The starting design is a minibinder of 93 residues with three helices, and it has no reliably predicted position on its target, a YxcD family protein from Alicyclobacillus. All structures and outcomes here come from computation, and none was measured in an experiment.

Target sequence: MFGRNRRDFELSEPDIADACCDFIANRLGCMPQDVLVQLTFSDEDGFGAEITVRGIREKPMQQLDLIDAIQEYVADRDRFRGGDSGVTHVELQFAEHRGVYAIVQFL

Starting design: DELSEAEKKIAIKILKSNVRNLFRFVKKILDKVDDDESDEIKKMAKKIQKNYDELKEFYNKHKDDDDDDVYKKLMSLYATLMALLQEFVRLKQ

Here is the predicted structure of the unmutated complex.
Amino acid sequence: MFGRNRRDFELSEPDIADACCDFIANRLGCMPQDVLVQLTFSDEDGFGAEITVRGIREKPMQQLDLIDAIQEYVADRDRFRGGDSGVTHVELQFAEHRGVYAIVQFL
Amino acid sequence: DELSEAEKKIAIKILKSNVRNLFRFVKKILDKVDDDESDEIKKMAKKIQKNYDELKEFYNKHKDDDDDDVYKKLMSLYATLMALLQEFVRLKQ
């Protein structure tokens, strides 16, 4: 993580999963609680997620989908702080003890 | 002492993944720069473009490399580009 004079905060693995649930639900027209998310990391594709909706395997999310989902999730929660600027940067991270997490920087 | 060999290999893979995301982020930022921006903003956008091109060239050349020198150079280029993006956003405020 670089630069500390920005508004940074972290999203935990459950937070990222929630963001993915919302992302998929909006695009498929279902409820977020219908969506099951398993975050993944692979050598070739980086971060991603396996998606199941109402017991049916759906197209996996790729890393850029995760970034988009996180950005939408944060924008919805912080719309009064500057949603029209829309300038966030997301770093996906992994730590053995924490699992997958994200650092969100408002620029 | 801090990182095992396995942890180092994971770290460079994570960095490469974040570099790929940074490429998309830079494109989004630069797509918002039009001809009627101030000269100062246009100069910063050119700096960002130059540093983006350097990082992209290095990333593509070393896509399959995982040694410490590649990791350090990617970190340096990433950090430089992030610093420029921070300044760009400040100038637009």
């Amino acid at each position: 993580m670089f630069g500390r004079n920005r508004r940074d905060f972290e999203l935990s693995e459950p937070d990222i999963a929630d963001a993915c649930c919302d992302f998929i639900a909006n695009r498929l027209g279902c409820m977020p609680q219908d969506v099951l998310v398993q975050l993944t990391f692979s050598d070739e594709d980086g971060f991603g997620a396996e998606i199941t909706v109402r017991g049916i395997r759906e197209k996996p999310m790729q890393q850029l989908d995760l970034i988009d989902a996180i950005q939408e999730y944060v924008a919805d929660r912080d719309r009064f702080r500057g949603g029209d600027s829309g300038v966030t940067h997301v770093e996906l991270q992994f730590a053995e003890h924490r699992g997958v997490y994200a650092i969100v920087q408002f620029l | 002492d801090e990182l095992s060999e396995a942890e180092k290999k994971i770290a460079i893979k994570i960095l490469k993944s974040n570099v790929r995301n940074l490429f998309r982020f830079v494109k989004k930022i630069l797509d918002k720069v039009d001809d009627d921006e101030s000269d100062e903003i246009k100069k910063m956008a050119k700096k960002i473009q130059k540093n983006y091109d350097e990082l992209k060239e290095f990333y593509n050349k070393h896509k399959d490399d995982d040694d410490d020198d590649v990791y350090k150079k990617l970190m340096s280029l990433y950090a430089t580009l992030m610093a420029l993006l921070q300044e760009f956003v400040r100038l637009k405020q």

## Position 89

What does V89Y do in the binder's third helix? It gives a predicted loss against the starting design. Neither valine nor the bulkier tyrosine yields a dependable pose, so contacts cannot explain the difference.

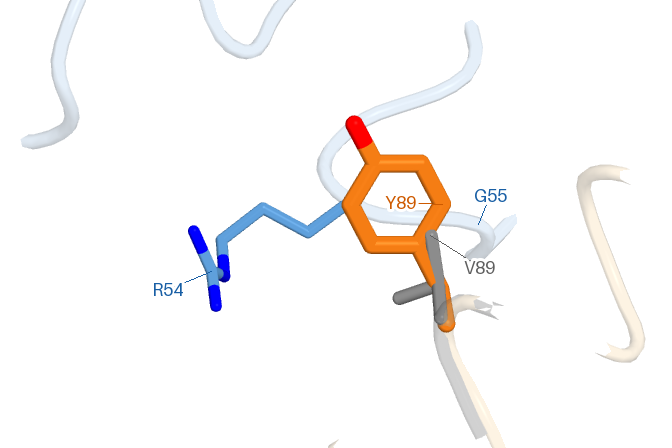
V89Y near target Arg54 and Gly55, with the old binder laid onto the new pose, the old side chain gray, the new one orange and target residues blue. In every panel, a dashed line is a polar contact in that particular model; the text counts only contacts that most of the models share.

## Position 22

How does L22I fare in the first helix? This variant is also a predicted loss, and its placement stays uncertain. Isoleucine branches close to the backbone and generally suits helices less well than leucine, which may contribute.

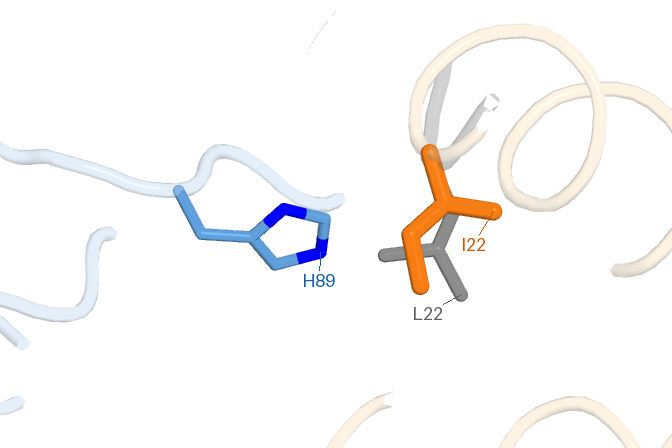
L22I with target His89.

## Positions 14 and 18

What follows from I14Q/N18S, both in the first helix? The pair brings a predicted loss. One replacement makes a hydrophobic side chain polar and the other shortens a polar one, but there is no settled pose to interpret, and their effects cannot be separated.

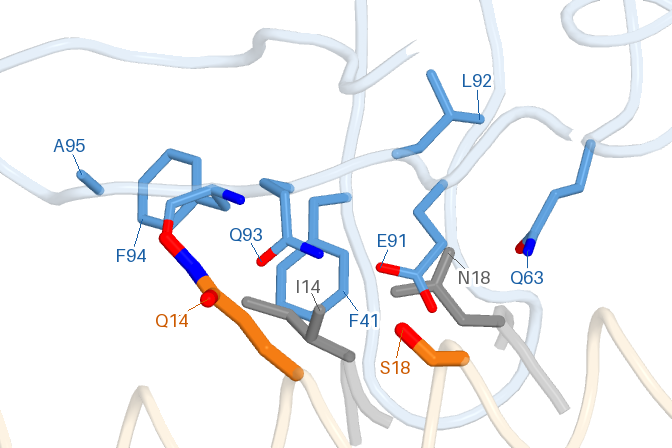
I14Q/N18S with target Phe41, Gln63, Glu91, Leu92 and Phe94.

## Position 20

What happens when R20E reverses a charge on the first helix? The result is a large predicted gain, and this variant becomes the best design so far. The binder now has a defined pose, yet its Glu20 makes no consistent contact with the target. The benefit is presumably indirect, perhaps through charge balance or helix stability.

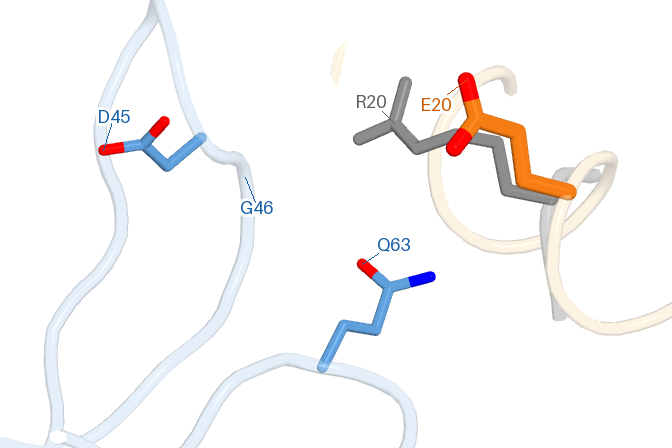
R20E with target Asp45, Gly46 and Gln63.

## Position 78

How does the third helix respond to Y78E? A large predicted loss follows, and the pose becomes uncertain again. Binder Tyr78 hydrogen-bonds to His89 and Glu91 on a target strand and rests against Glu91. Glutamate lacks the ring and would probably be repelled by that acidic neighbour.

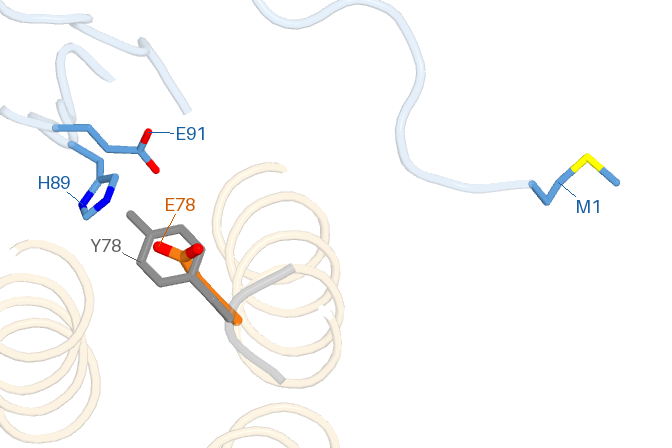
Y78E with target Met1, His89 and Glu91.

## Positions 10 and 93

What comes of I10L/Q93N? Together they give a predicted gain and are carried forward. In the first helix, Ile10 only grazes target Phe41, Phe94 and Glu96, whereas Leu10 settles against both aromatic rings. The binder's last residue makes no lasting contact as either glutamine or asparagine.

Elsewhere, binder Arg24 gains a hydrogen bond to the backbone of target Leu64, binder Lys28 forms a salt bridge with target Asp68, and binder Leu22 eases away from target His89. Better hydrophobic fit is a plausible cause, though neither replacement is tested alone.

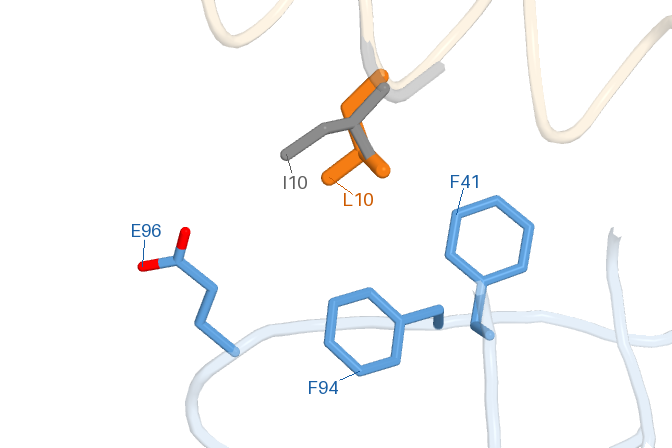
I10L with target Phe41, Phe94 and Glu96.

## Position 17

What is the effect of S17L in the first helix? It is a predicted gain, making a new best design so far. Serine touches target Phe47, while leucine also reaches Gly46 and Gln63 and keeps the backbone hydrogen bond to Gln63. The larger nonpolar side chain probably fills this space better. Binder Leu15, Asn18 and Met75 also pick up contact with target Phe2.

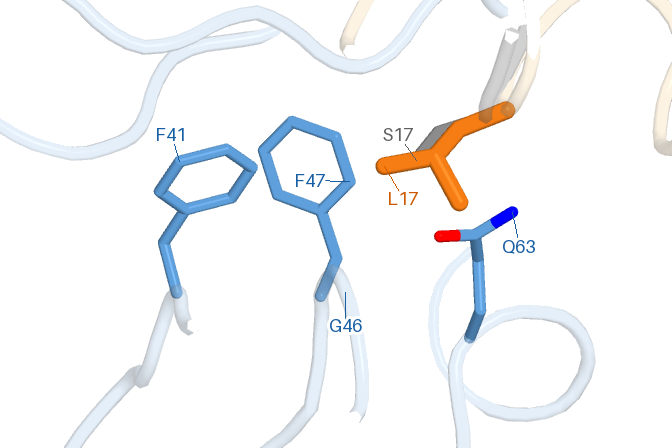
S17L with target Phe41, Gly46, Phe47 and Gln63.

## Positions 22 and 78

Where does L22A/Y78W lead? It leads to a large predicted loss. Binder residue 22 only brushes target His89 before and after. Trp78 still lies against His89, but lacks tyrosine's hydrogen bonds and its contacts with target Phe2 and Glu91. A new contact between binder Asn21 and target Leu64 does not compensate. The missing hydroxyl is a likely cause, although L22A may share the blame.

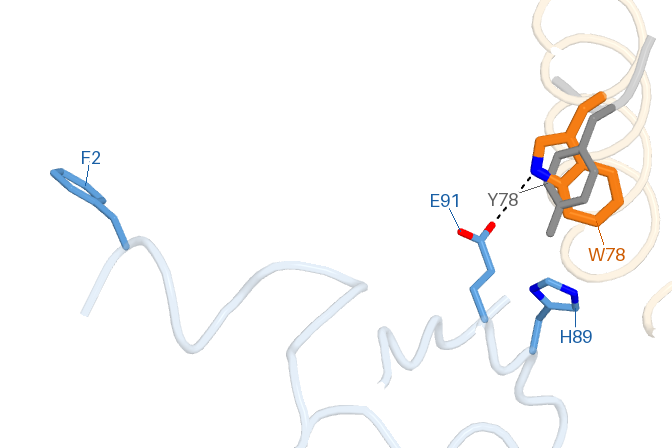
Y78W with target Phe2, His89 and Glu91.

## Positions 22 and 25

And L22A/F25H, both in the first helix? The predicted loss is large, and no dependable pose remains. Binder Phe25 covers target Val87, Thr88, His89 and Leu107, a partly hydrophobic patch that the smaller, more polar histidine may suit poorly. Again, the share due to L22A is unknown.

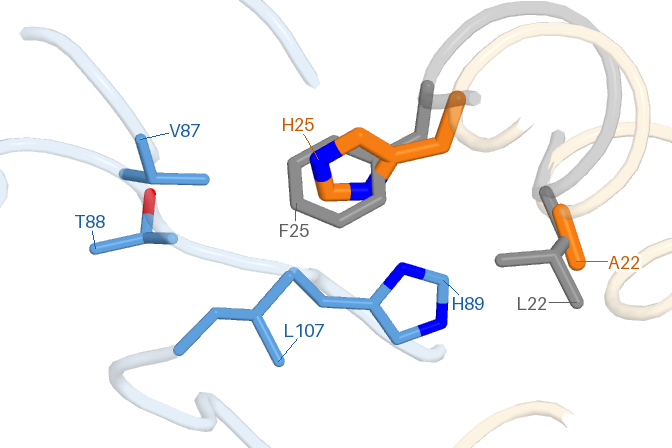
L22A/F25H with target Val87, Thr88, His89 and Leu107.

## Position 25

What does F25N do alone? It too produces a large predicted loss. Binder Asn25 hydrogen-bonds to target His89 but gives up the ring's broad contact, and binder Leu17 loses its backbone bond to target Gln63. Even with a new bond from binder Asn21 to the backbone of target Val90, polar contacts appear to be a poor substitute for phenylalanine.

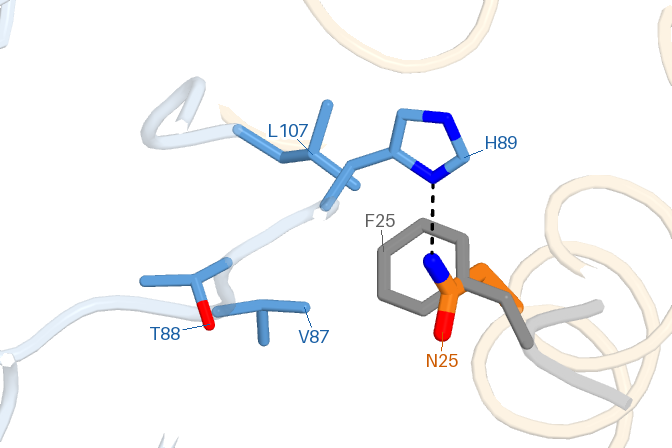
F25N with target Val87, Thr88, His89 and Leu107.

## Position 75

How does M75Y turn out in the third helix? It causes a large predicted loss. Binder Met75 lies against target Phe2, whereas tyrosine finds no stable partner. Binder Asn18 also leaves Phe2, and Arg24 loses its bond to target Leu64. The rigid ring may shift the binder where flexible methionine fits.

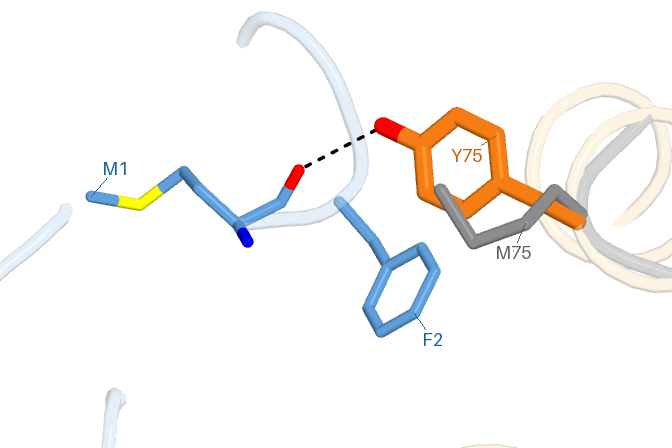
M75Y with target Met1 and Phe2.

## Position 21

What changes when N21Q lengthens a first-helix side chain by one carbon? The variant shows a large predicted loss. Binder Asn21 hydrogen-bonds to Gln63 and nestles against Gln63 and Ile67 on the target's helix. Glutamine keeps only the Ile67 contact, and contacts with target Phe2 and Leu64 also lapse. The amide apparently needs asparagine's shorter reach.

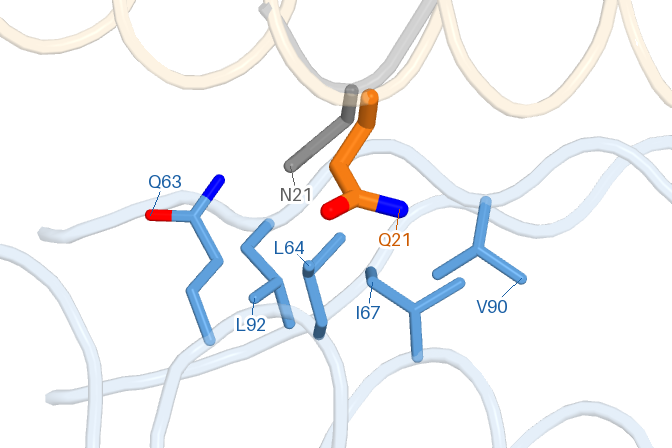
N21Q with target Gln63, Leu64, Ile67, Val90 and Leu92.

## Position 22 again

What about L22M? The prediction is essentially unchanged, so leucine stays. Methionine makes fuller contact with target His89, which suggests that extra contact from this position is worth little.

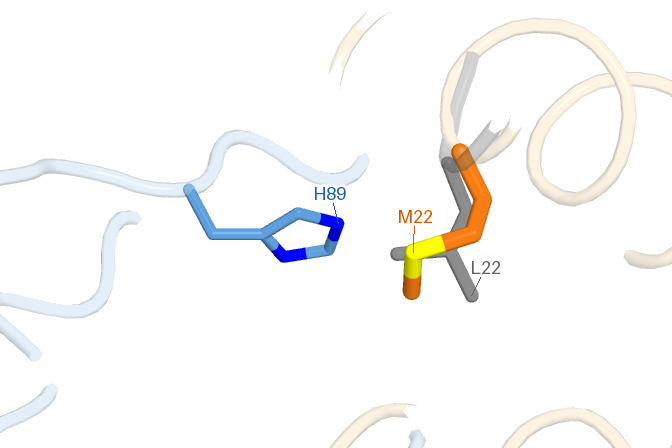
L22M with target His89.

## Position 89 again

What does V89A do to the best design so far? It brings a large predicted loss. Binder Val89 meets target Val87 and Leu107, while alanine reaches only Leu107, probably leaving this hydrophobic patch underfilled. Farther away, the bond from binder Arg24 to target Leu64 disappears.

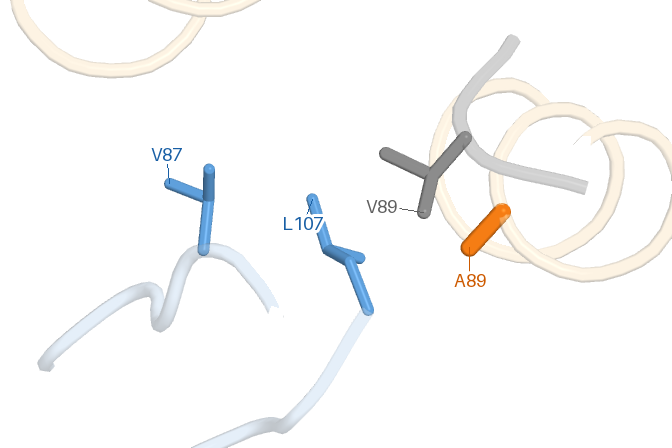
V89A with target Val87 and Leu107.

## Position 18

How does the first helix take N18V? Here the outcome is a large predicted loss. Valine preserves asparagine's contacts with target Phe2 and Glu91, but its side chain cannot hydrogen-bond to the backbone of target Leu92. Binder Leu17 also slips away from target Gly46 and loosens against Gln63, suggesting that the bond helps seat the helix.

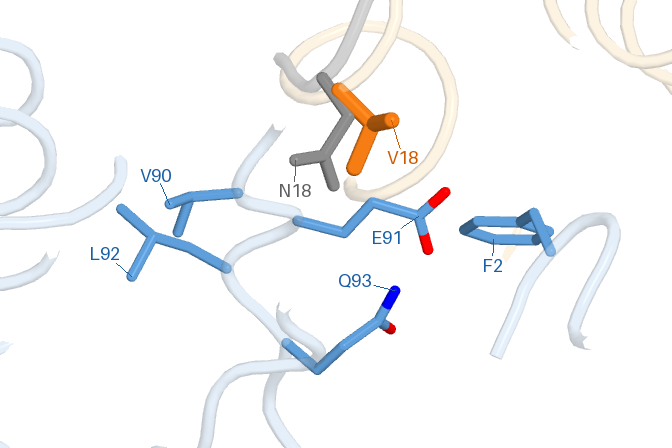
N18V with target Phe2, Val90, Glu91 and Leu92.

## Positions 44 and 86

What results from M44I/Q86A? There is no appreciable predicted change, and the pair is not kept. Binder residue 44, in the second helix, has no regular target contact in either form. In the third helix, Gln86 leans on target Leu107 and alanine only skims it, so that contact seems dispensable.

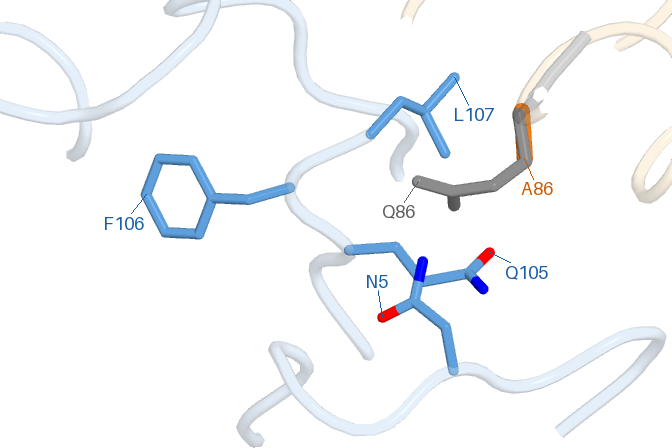
Q86A with target Asn5, Gln105, Phe106 and Leu107.

## Position 24

What happens with R24N in the first helix? The replacement yields a predicted gain and is kept. Binder Asn24 still touches target Leu64, but gives up arginine's hydrogen bond to that residue's backbone and its salt bridge with target Asp68. Binder Leu15, Asn18 and Met75 also lose contact with target Phe2. These changes do not explain the gain, but they suggest that none of those contacts is essential.

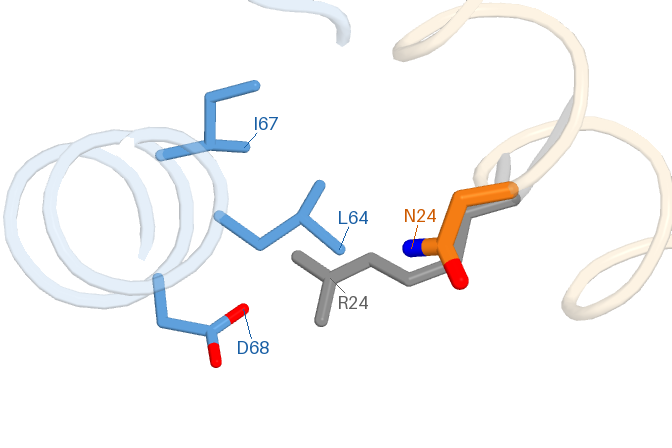
R24N with target Leu64, Ile67 and Asp68.

## What this target wants

The overall best design carries R20E, I10L/Q93N, S17L and R24N. It is a large predicted gain over the start, with a confidently modelled interface.

Final design: DELSEAEKKLAIKILKLNVENLFNFVKKILDKVDDDESDEIKKMAKKIQKNYDELKEFYNKHKDDDDDDVYKKLMSLYATLMALLQEFVRLKN

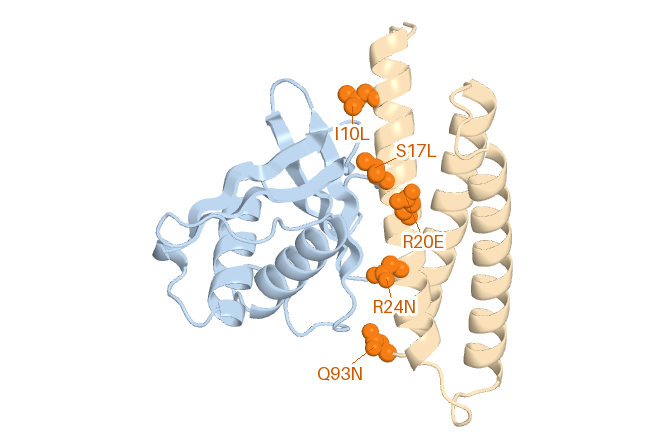
The whole final complex, with the target pale blue, the binder pale orange and side chains that differ from the start as orange spheres.

The predictions favor a first helix that combines hydrophobic side chains with short amides. Binder Leu10, Ile14 and Leu17 cover the aromatic patch of target Phe41, Phe47 and Phe94. Asparagines at binder positions 18 and 21 hydrogen-bond to the target's Leu92 backbone and to Gln63. Binder Lys13 bonds to the backbone of target Asp43 and Lys28 pairs with target Asp68, though neither lysine is tested.

Along the target's stretch from Val87 to Glu91, and at its Leu107, the predictions favor the binder's Phe25 and Val89 for nonpolar coverage and Tyr78 for a ring that also hydrogen-bonds. Binder Met82 adds contact with target His89.

In the binder, they disfavor a polar side chain at 25, glutamate at 78, alanine at 89, valine at 18, glutamine at 21 and tyrosine at 75. They also prefer glutamate at 20 and asparagine at 24 to the original arginines, so a side chain with more visible contacts is not always the better choice.